Our target was a protein containing an IclR-type helix-turn-helix domain. The site was mostly helical, a surface where hydrophobic side chains lay among acidic ones and several arginines.

Here is the target's sequence: MTACHRNTQLSVQIRQILETVPESALPMTYQQLAEALALEPPRTIQRVALTLEELMREDAEQGRPFIAALVVSRQGEGLPAMGFFDLAVELERFPSDPAQYAEAYLAEFRQAMAQRG

And here is the nanobody we started from: EVQLVESGGGLVQAGGSLRLFCAASGFTISGYTMAWLRQAPGKRREWVADINSGGITNYADSVKDRFTISRDNAKNTVSLQMNSLKPEDTAIYFCARKLLLLRDEDPDNDDVYAYWGQGTQVTVSS

This is the structural model for those sequences.
């Protein structure tokens, strides 16, 4: 029953979408990503969020920019949800001072965009 | 396989204390916010407390100052010390792993948790 197996399949799909959509479609919201994945209720946003957390850990382990930086909350004024920053700090990729989050995120977003093939 | 197993429930008289334990396997709790929720007979499951990876705790108003959540990352466990128990605390208590990216969502929303335990019954007699 491991979420790891299911998340691995969904994680491939999420990377493919975020790597191939036009630049004008980024960043995407959680809802937009769930719709692009054609996910059916229940727990669509939950499944997207769980998978994005797994992708952040994977990217950190591999020394890659966070692909999850391309996904934002709808009300975040162009920034991801606060939990993104908590995880990025825990993974030792972002500084712990919240005053630096917007600058760190913008740099991360640019790197994730540049790495798209 | 991710599993959460609760224990420590039982029958206690009002004013008494219990300590609940949640043993996690299949992942290490150190990177996650862990939560306790409860479901009283005939009611929806409600959030009780959570503790983030840095040890910051939050509590529902109904249990504030009576319950203490803690984590032991070395043993991969979360616990809930429950003091001054009231009959209103009677419920099945569940351990859950919260999704970090949905941290700002209502903690009473079941969709913000990825995994659940099977629960442990706490019964407080008057």
């Amino acid at each position: 029953m491991t979420a790891c197996h299911r998340n691995t399949q969904l994680s491939v799909q999420i990377r493919q979408i975020l790597e191939t959509v036009p630049e004008s479609a980024l960043p995407m919201t959680y809802q937009q990503l769930a719709e692009a994945l054609a996910l059916e209720p229940p727990r669509t946003i939950q499944r997207v969020a769980l998978t994005l957390e797994e992708l952040m850990r994977e990217d950190a382990e591999q020394g890659r920019p966070f692909i999850a930086a391309l996904v934002v909350s709808r009300q975040g004024e162009g920034l991801p949800a606060m939990g993104f920053f908590d995880l990025a700090v825990e993974l030792e990729r972002f500084p712990s001072d919240p005053a630096q989050y917007a600058e760190a995120y913008l740099a991360e977003f640019r790197q994730a965009m540049a790495q798209r093939g | 396989e991710v599993q959460l197993v609760e224990s420590g429930g039982g029958l206690v008289q009002a004013g008494g204390s219990l300590r609940l334990f949640c043993a996690a396997s299949g992942f290490t709790i150190s990177g996650y916010t862990m939560a306790w929720l409860r479901q009283a007979p005939g009611k929806r499951r409600e959030w009780v407390a959570d503790i983030n990876s840095g040890g910051i705790t939050n509590y529902a108003d109904s249990v504030k100052d009576r319950f203490t959540i803690s984590r032991d990352n070395a043993k991969n466990t979360v616990s809930l010390q429950m003091n001054s128990l009231k009959p209103e605390d009677t419920a099945i208590y569940f351990c859950a792993r919260k999704l970090l990216l949905l941290r700002d969502e209502d903690p009473d929303n079941d969709d913000v948790y990825a995994y659940w335990g099977q629960g442990t019954q706490v019964t407080v007699s008057s």

I'll number residues sequentially along each chain, rather than by an antibody scheme. Every structure was a model, and every effect on binding was computed from those models, not measured.

At the start, most contacts came from the nanobody's CDR3. Its run of leucines, Leu99 to Leu102, lay against the target's helices, with backbone hydrogen bonds to target Glu53, and its Arg103 formed a salt bridge with target Asp86. From CDR1, Tyr32 reached target Arg57. Each mutant was built on the best design so far, which I'll call the current lead.

## Mutant 1: positions 101, 102 and 103

Computed against the starting design, Leu101 to Ala, Leu102 to Phe and Arg103 to Ala together were negative for binding. Leu101 had nestled among the target's Tyr30, Ala49, Leu52, Glu53 and Phe84, Leu102 had rested on its Ile45 and Ala49, and Arg103 had paired with its Asp86. The mutant could not be placed reliably, so we had no new contacts to read, and no single swap could take the blame.

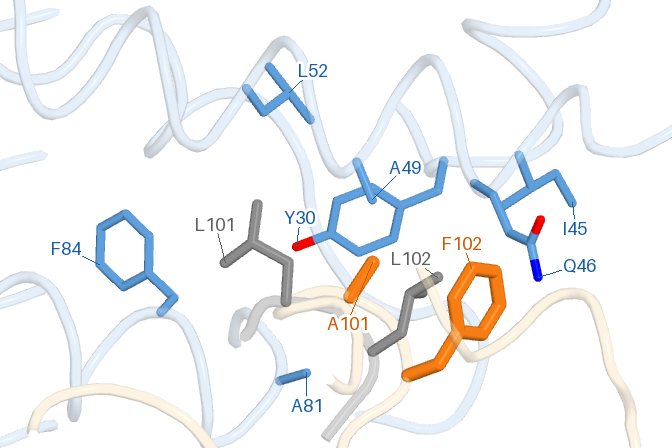
Leu101 to Ala and Leu102 to Phe, with old side chains in gray, new ones in orange, and target residues including Tyr30, Ile45 and Phe84 in blue. Dashes in these pictures mark polar contacts in a single prediction; the text follows the consensus of the predictions, so the two can differ.

## Mutant 2: position 103

The Arg103 to Ser variant was predicted to bind far more tightly than the starting design. Arginine's salt bridge to target Asp86 and its contact with target Met82 gave way to a hydrogen bond from serine to the backbone of target Gly83. Nearby, binder Asp104 settled onto target Ala81, while binder Leu101 left target Ala49. My reading is that a small polar side chain let the loop sit closer to the helix, which was worth more than an exposed salt bridge. This became the current lead.

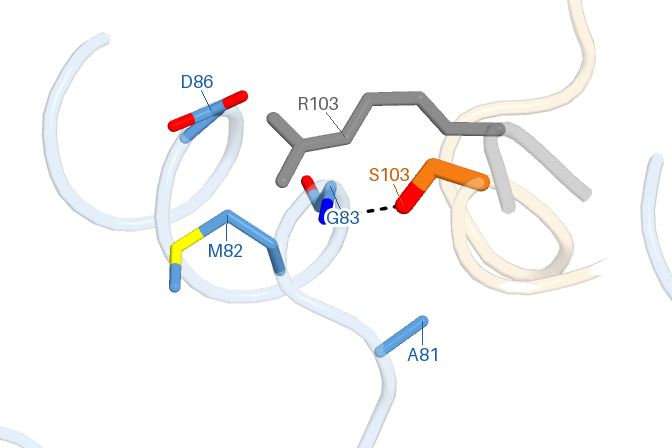
Arg103 to Ser, beside target Ala81, Met82, Gly83 and Asp86.

## Mutant 3: position 99

Grafting Leu99 to Lys onto the current lead greatly loosened its predicted grip. The leucine had lain across the target's Gln46, Ala49 and Leu50, and with lysine no dependable binding arrangement emerged. Presumably this largely nonpolar patch offered a charged group little in return for shedding its water.

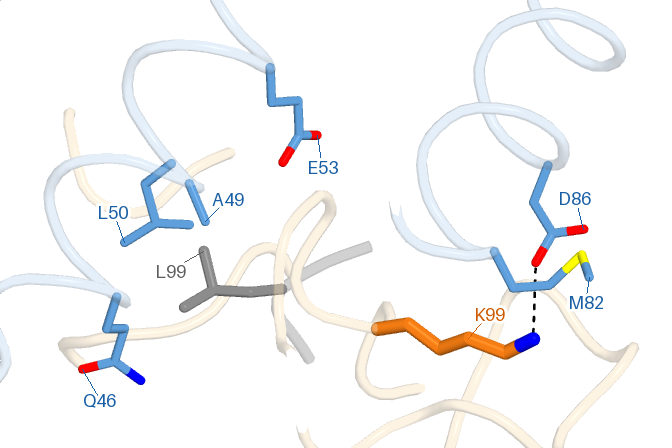
Leu99 to Lys, with target Gln46, Ala49, Leu50 and Glu53.

## Mutant 4: position 103

Ser103 to Ile, computed against the current lead, was strongly negative for binding. Serine had hydrogen-bonded to the backbone of target Gly83, and the mutant's position on the target was left uncertain. Isoleucine has no hydroxyl and branches close to the main chain, so it may have both forfeited that bond and crowded the helix.

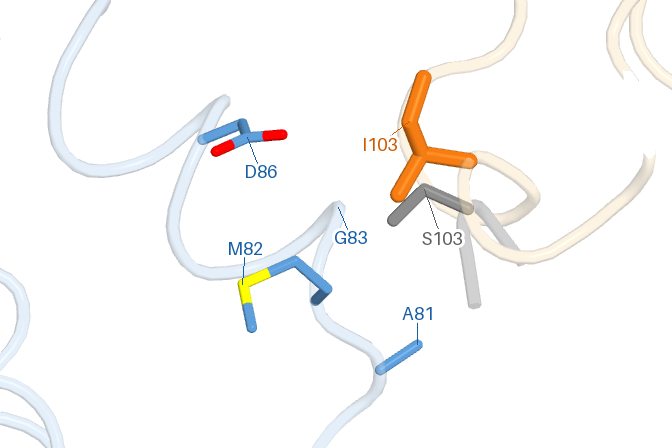
Ser103 to Ile, near target Met82, Gly83 and Asp86.

## Mutant 5: position 104

The Asp104 to Trp variant was expected to bind less tightly than the current lead. Tryptophan still touched target Ala81, but lost aspartate's hydrogen bond to the backbone of target Met82. Binder Leu100 also lost packing against target Glu53 and Gly83, and binder Leu101 its backbone bond to target Tyr30. The big ring probably disturbed the loop, and gains such as a salt bridge from binder Arg97 to target Glu54 did not compensate.

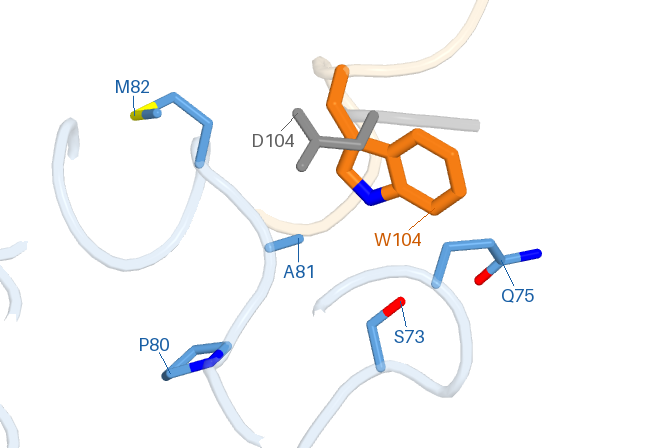
Asp104 to Trp, with target Ser73, Pro80, Ala81 and Met82.

## Mutant 6: positions 52, 98 and 100

Adding Asn52 to Ser, Lys98 to Arg and Leu100 to His to the current lead improved its modelled grip. Binder positions 52 and 98 went from grazing the target to having no consistent contact. His100 kept leucine's backbone bond to target Glu53 and its packing against target Glu53, Gly83 and Leu87, and added a side-chain hydrogen bond to that glutamate. Elsewhere, binder Leu99 gained contact with the same glutamate, and binder Asp104 lost its bond to target Met82.

A ring that can both pack and donate a hydrogen bond seemed well suited to this mixed surface, although this mutant alone could not assign the credit. All three swaps were carried forward in the new lead.

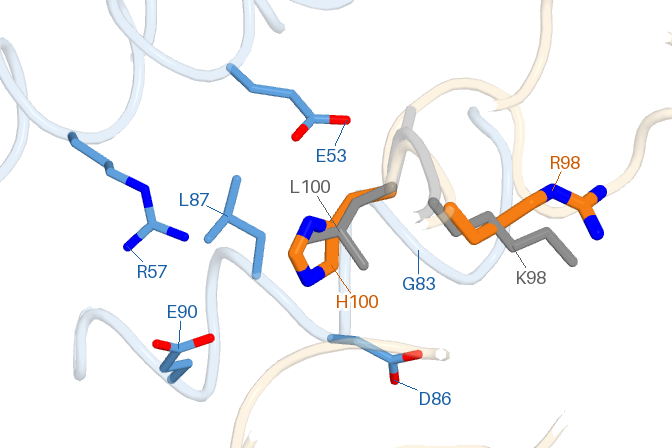
Leu100 to His and Lys98 to Arg, with target Glu53, Arg57, Gly83 and Leu87.

## Mutant 7: position 32

Computed against the current lead, Tyr32 to Leu was negative for binding. The tyrosine had hydrogen-bonded to target Arg57, whereas leucine, shorter and with no hydroxyl, only brushed it. Binder Arg97 gained a salt bridge to target Glu53 but approached the like charge of target Arg57, and several CDR3 contacts fell away. That CDR1 bond may therefore have helped steady the wider interface.

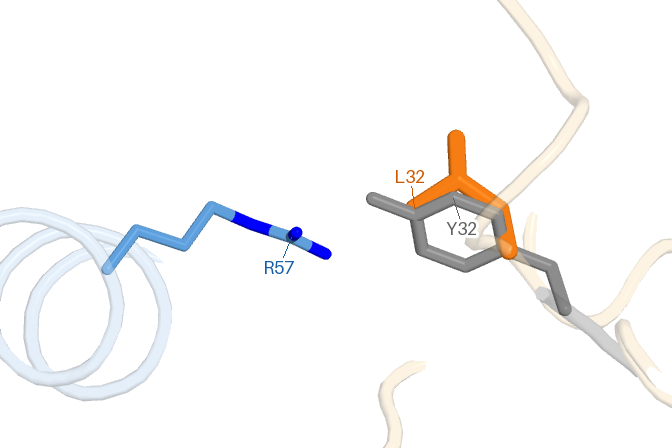
Tyr32 to Leu, next to target Arg57.

## Mutant 8: positions 99, 101 and 103

The variant with Leu99 to Val, Leu101 to Ile and Ser103 to Gly was predicted to bind far less tightly than the current lead. The leucines had covered target residues including Leu50, Leu52 and Phe84, and the serine had bonded to target Gly83. Afterwards there was no trustworthy complex to inspect. These swaps look conservative on paper, but they shorten one side chain, move another's branch point and remove a hydroxyl, and any of those could have mattered.

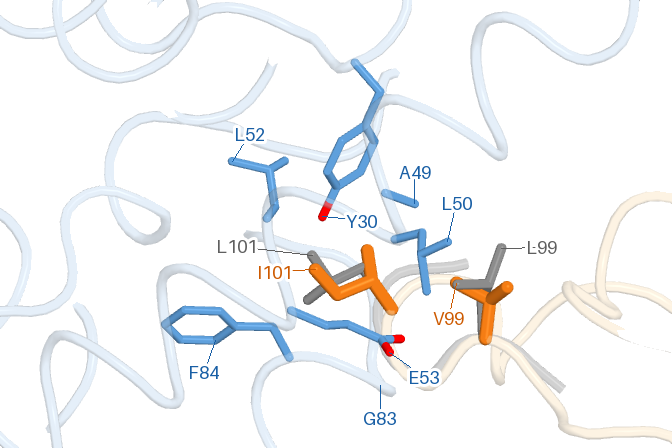
Leu101 to Ile and Leu99 to Val, among target Tyr30, Leu50, Leu52 and Phe84.

## Mutant 9: position 110

Grafting Asp110 to Glu onto the current lead left its predicted grip about the same. Either acid made only glancing contact with target Arg43, so a longer side chain with the same charge apparently had little to change. The lead kept its aspartate.

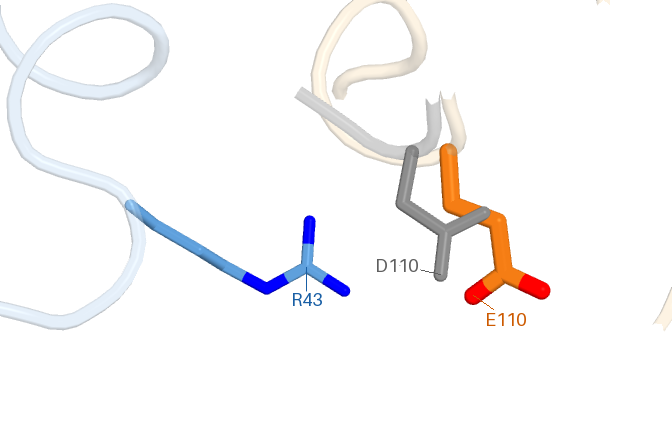
Asp110 to Glu, near target Arg43.

## Mutant 10: positions 99, 100 and 101

Leu99 to Tyr, His100 to Asn and Leu101 to Tyr, computed against the current lead, were strongly negative for binding. The original residues had all gathered around target Glu53, with Leu101 also reaching target Leu52 and Phe84. The mutant found no convincing placement. Tyrosines may have been too bulky for spaces that fitted leucine, but we could not separate that from losing the histidine.

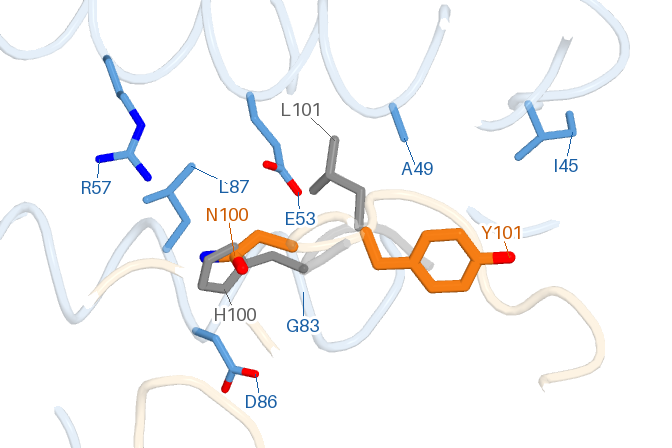
Leu101 to Tyr and His100 to Asn, with target Ala49, Glu53, Gly83 and Leu87.

## Mutant 11: positions 54, 100 and 103

The variant carrying Gly54 to Ser, His100 to Leu and Ser103 to Arg was expected to bind much less tightly than the current lead. Binder position 54 made no lasting contact either way. Leucine lost histidine's side-chain bond to target Glu53, and arginine traded the bond to target Gly83 for the old salt bridge to target Asp86. Some starting contacts from CDR1 and CDR2 returned, but binder Asp104 left target Ala81 and binder Leu102 left target Tyr30. The seating of CDR3 seemed to count for more.

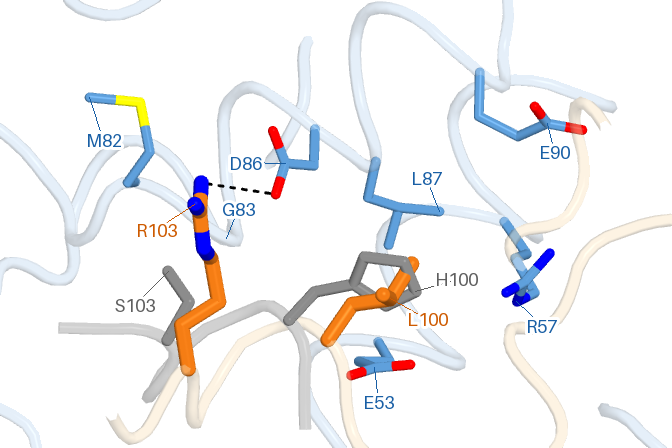
His100 to Leu and Ser103 to Arg, with target Glu53, Gly83, Asp86 and Leu87.

## Mutant 12: positions 32, 100 and 101

Putting Tyr32 to Asp, His100 to Ile and Leu101 to Trp into the current lead sharply loosened its modelled grip. Tyr32 and His100 had hydrogen-bonded to the target's Arg57 and Glu53, respectively, and Leu101 had fitted against its Leu52 and Phe84. The new complex was too uncertain to interpret, so lost hydrogen bonds and an oversized tryptophan remained only possible causes.

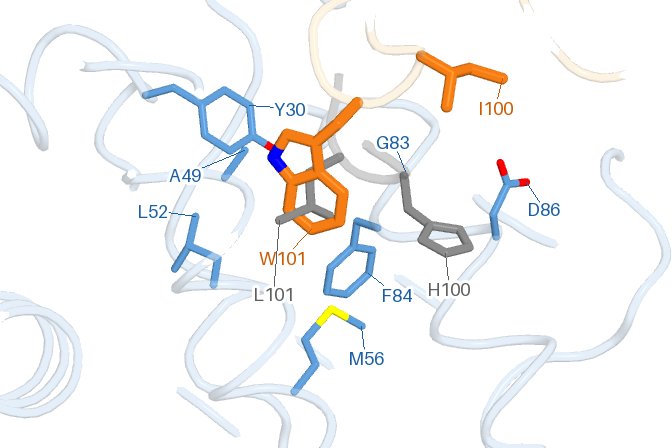
Leu101 to Trp and His100 to Ile, among target Tyr30, Leu52, Met56 and Phe84.

## Mutant 13: positions 100, 104 and 110

Computed against the current lead, His100 to Asn, Asp104 to Ile and Asp110 to Lys were heavily negative for binding. Asparagine kept the backbone bond to target Glu53 and the contact with target Gly83, but lost the side-chain bond and no longer reached target Leu87. Binder positions 104 and 110 came away from target Ala81 and Arg43, and the whole nanobody shifted. Removing acids from a loop near target arginines may also have contributed.

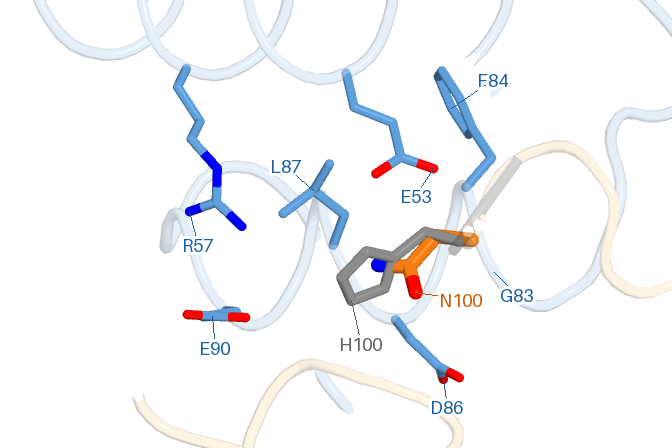
His100 to Asn, with target Glu53, Gly83, Phe84 and Leu87.

## Mutant 14: position 100

The His100 to Leu variant was predicted to bind less tightly than the current lead. Leucine retained the backbone bond to target Glu53 and still touched target Leu87, but lost the side-chain hydrogen bond and the packing against target Glu53 and Gly83. Here we had position 100 in isolation, with binder Ser52 and Arg98 still present. So the histidine itself contributed, plausibly through its bond to the glutamate.

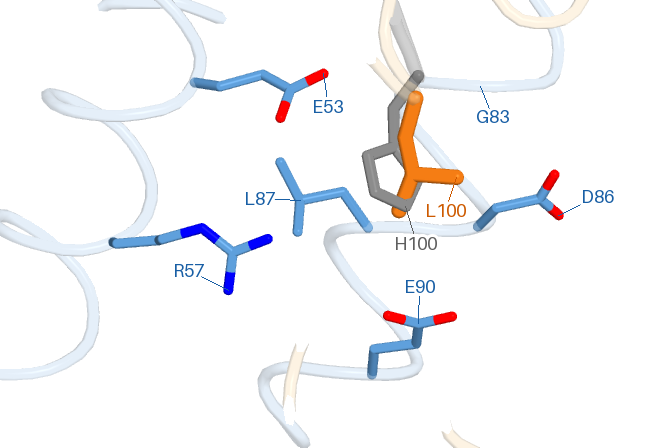
His100 to Leu, beside target Glu53, Gly83 and Leu87.

## Mutant 15: position 103

Grafting Ser103 to Asp onto the current lead loosened its predicted grip. In place of serine's bond to target Gly83, we had a negative charge close to target Asp86. Binder His100 also lost its side-chain bond to target Glu53, and binder Ala114 its backbone bond to target Gln46. Repulsion between the aspartates was the likely cause.

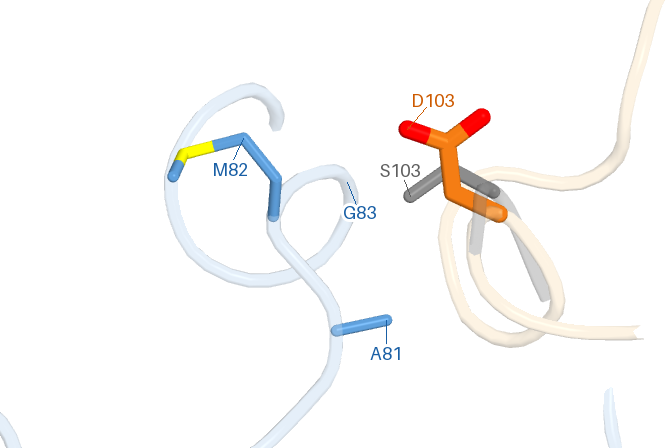
Ser103 to Asp, with target Ala81, Met82 and Gly83.

## The final design

The overall best was mutant 6, predicted to bind far better than the start. It carried Arg103 to Ser together with Asn52 to Ser, Lys98 to Arg and Leu100 to His.

Here is its sequence: EVQLVESGGGLVQAGGSLRLFCAASGFTISGYTMAWLRQAPGKRREWVADISSGGITNYADSVKDRFTISRDNAKNTVSLQMNSLKPEDTAIYFCARRLHLLSDEDPDNDDVYAYWGQGTQVTVSS

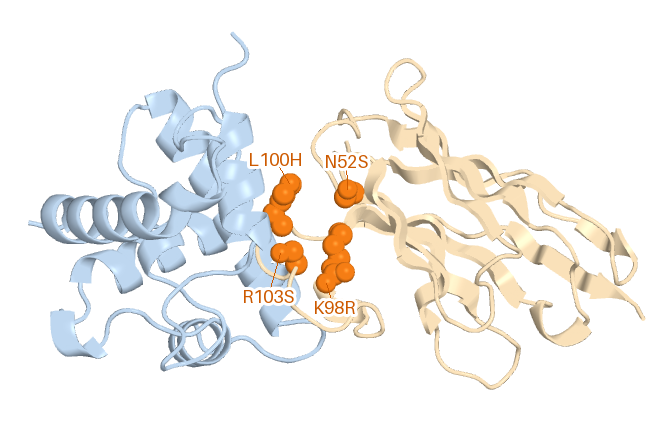
The whole final complex, with the target in pale blue, the binder in pale orange and the side chains that differ from the start as orange spheres.

So what did this target want? In the confidently modelled final complex, binder positions 99 to 104 formed the core of the interface. Around them, binder Glu105 and Asp111 made salt bridges to target Arg74 and Arg43, and binder residues 113 to 115 met target Gln46 and Leu50, though no swap tested those positions.

The predictions favored a small, uncharged hydrogen-bonding residue at binder position 103, serine, against the backbone of target Gly83. At position 100 they favored histidine, which both packed against and bonded to target Glu53. They also favored keeping the binder's Tyr32, Asp104 and leucines at 99, 101 and 102, although the last two were only changed alongside other swaps.

They argued against lysine at 99, leucine at 32, tryptophan at 104, and bulk or charge at 103, even when that charge made a salt bridge.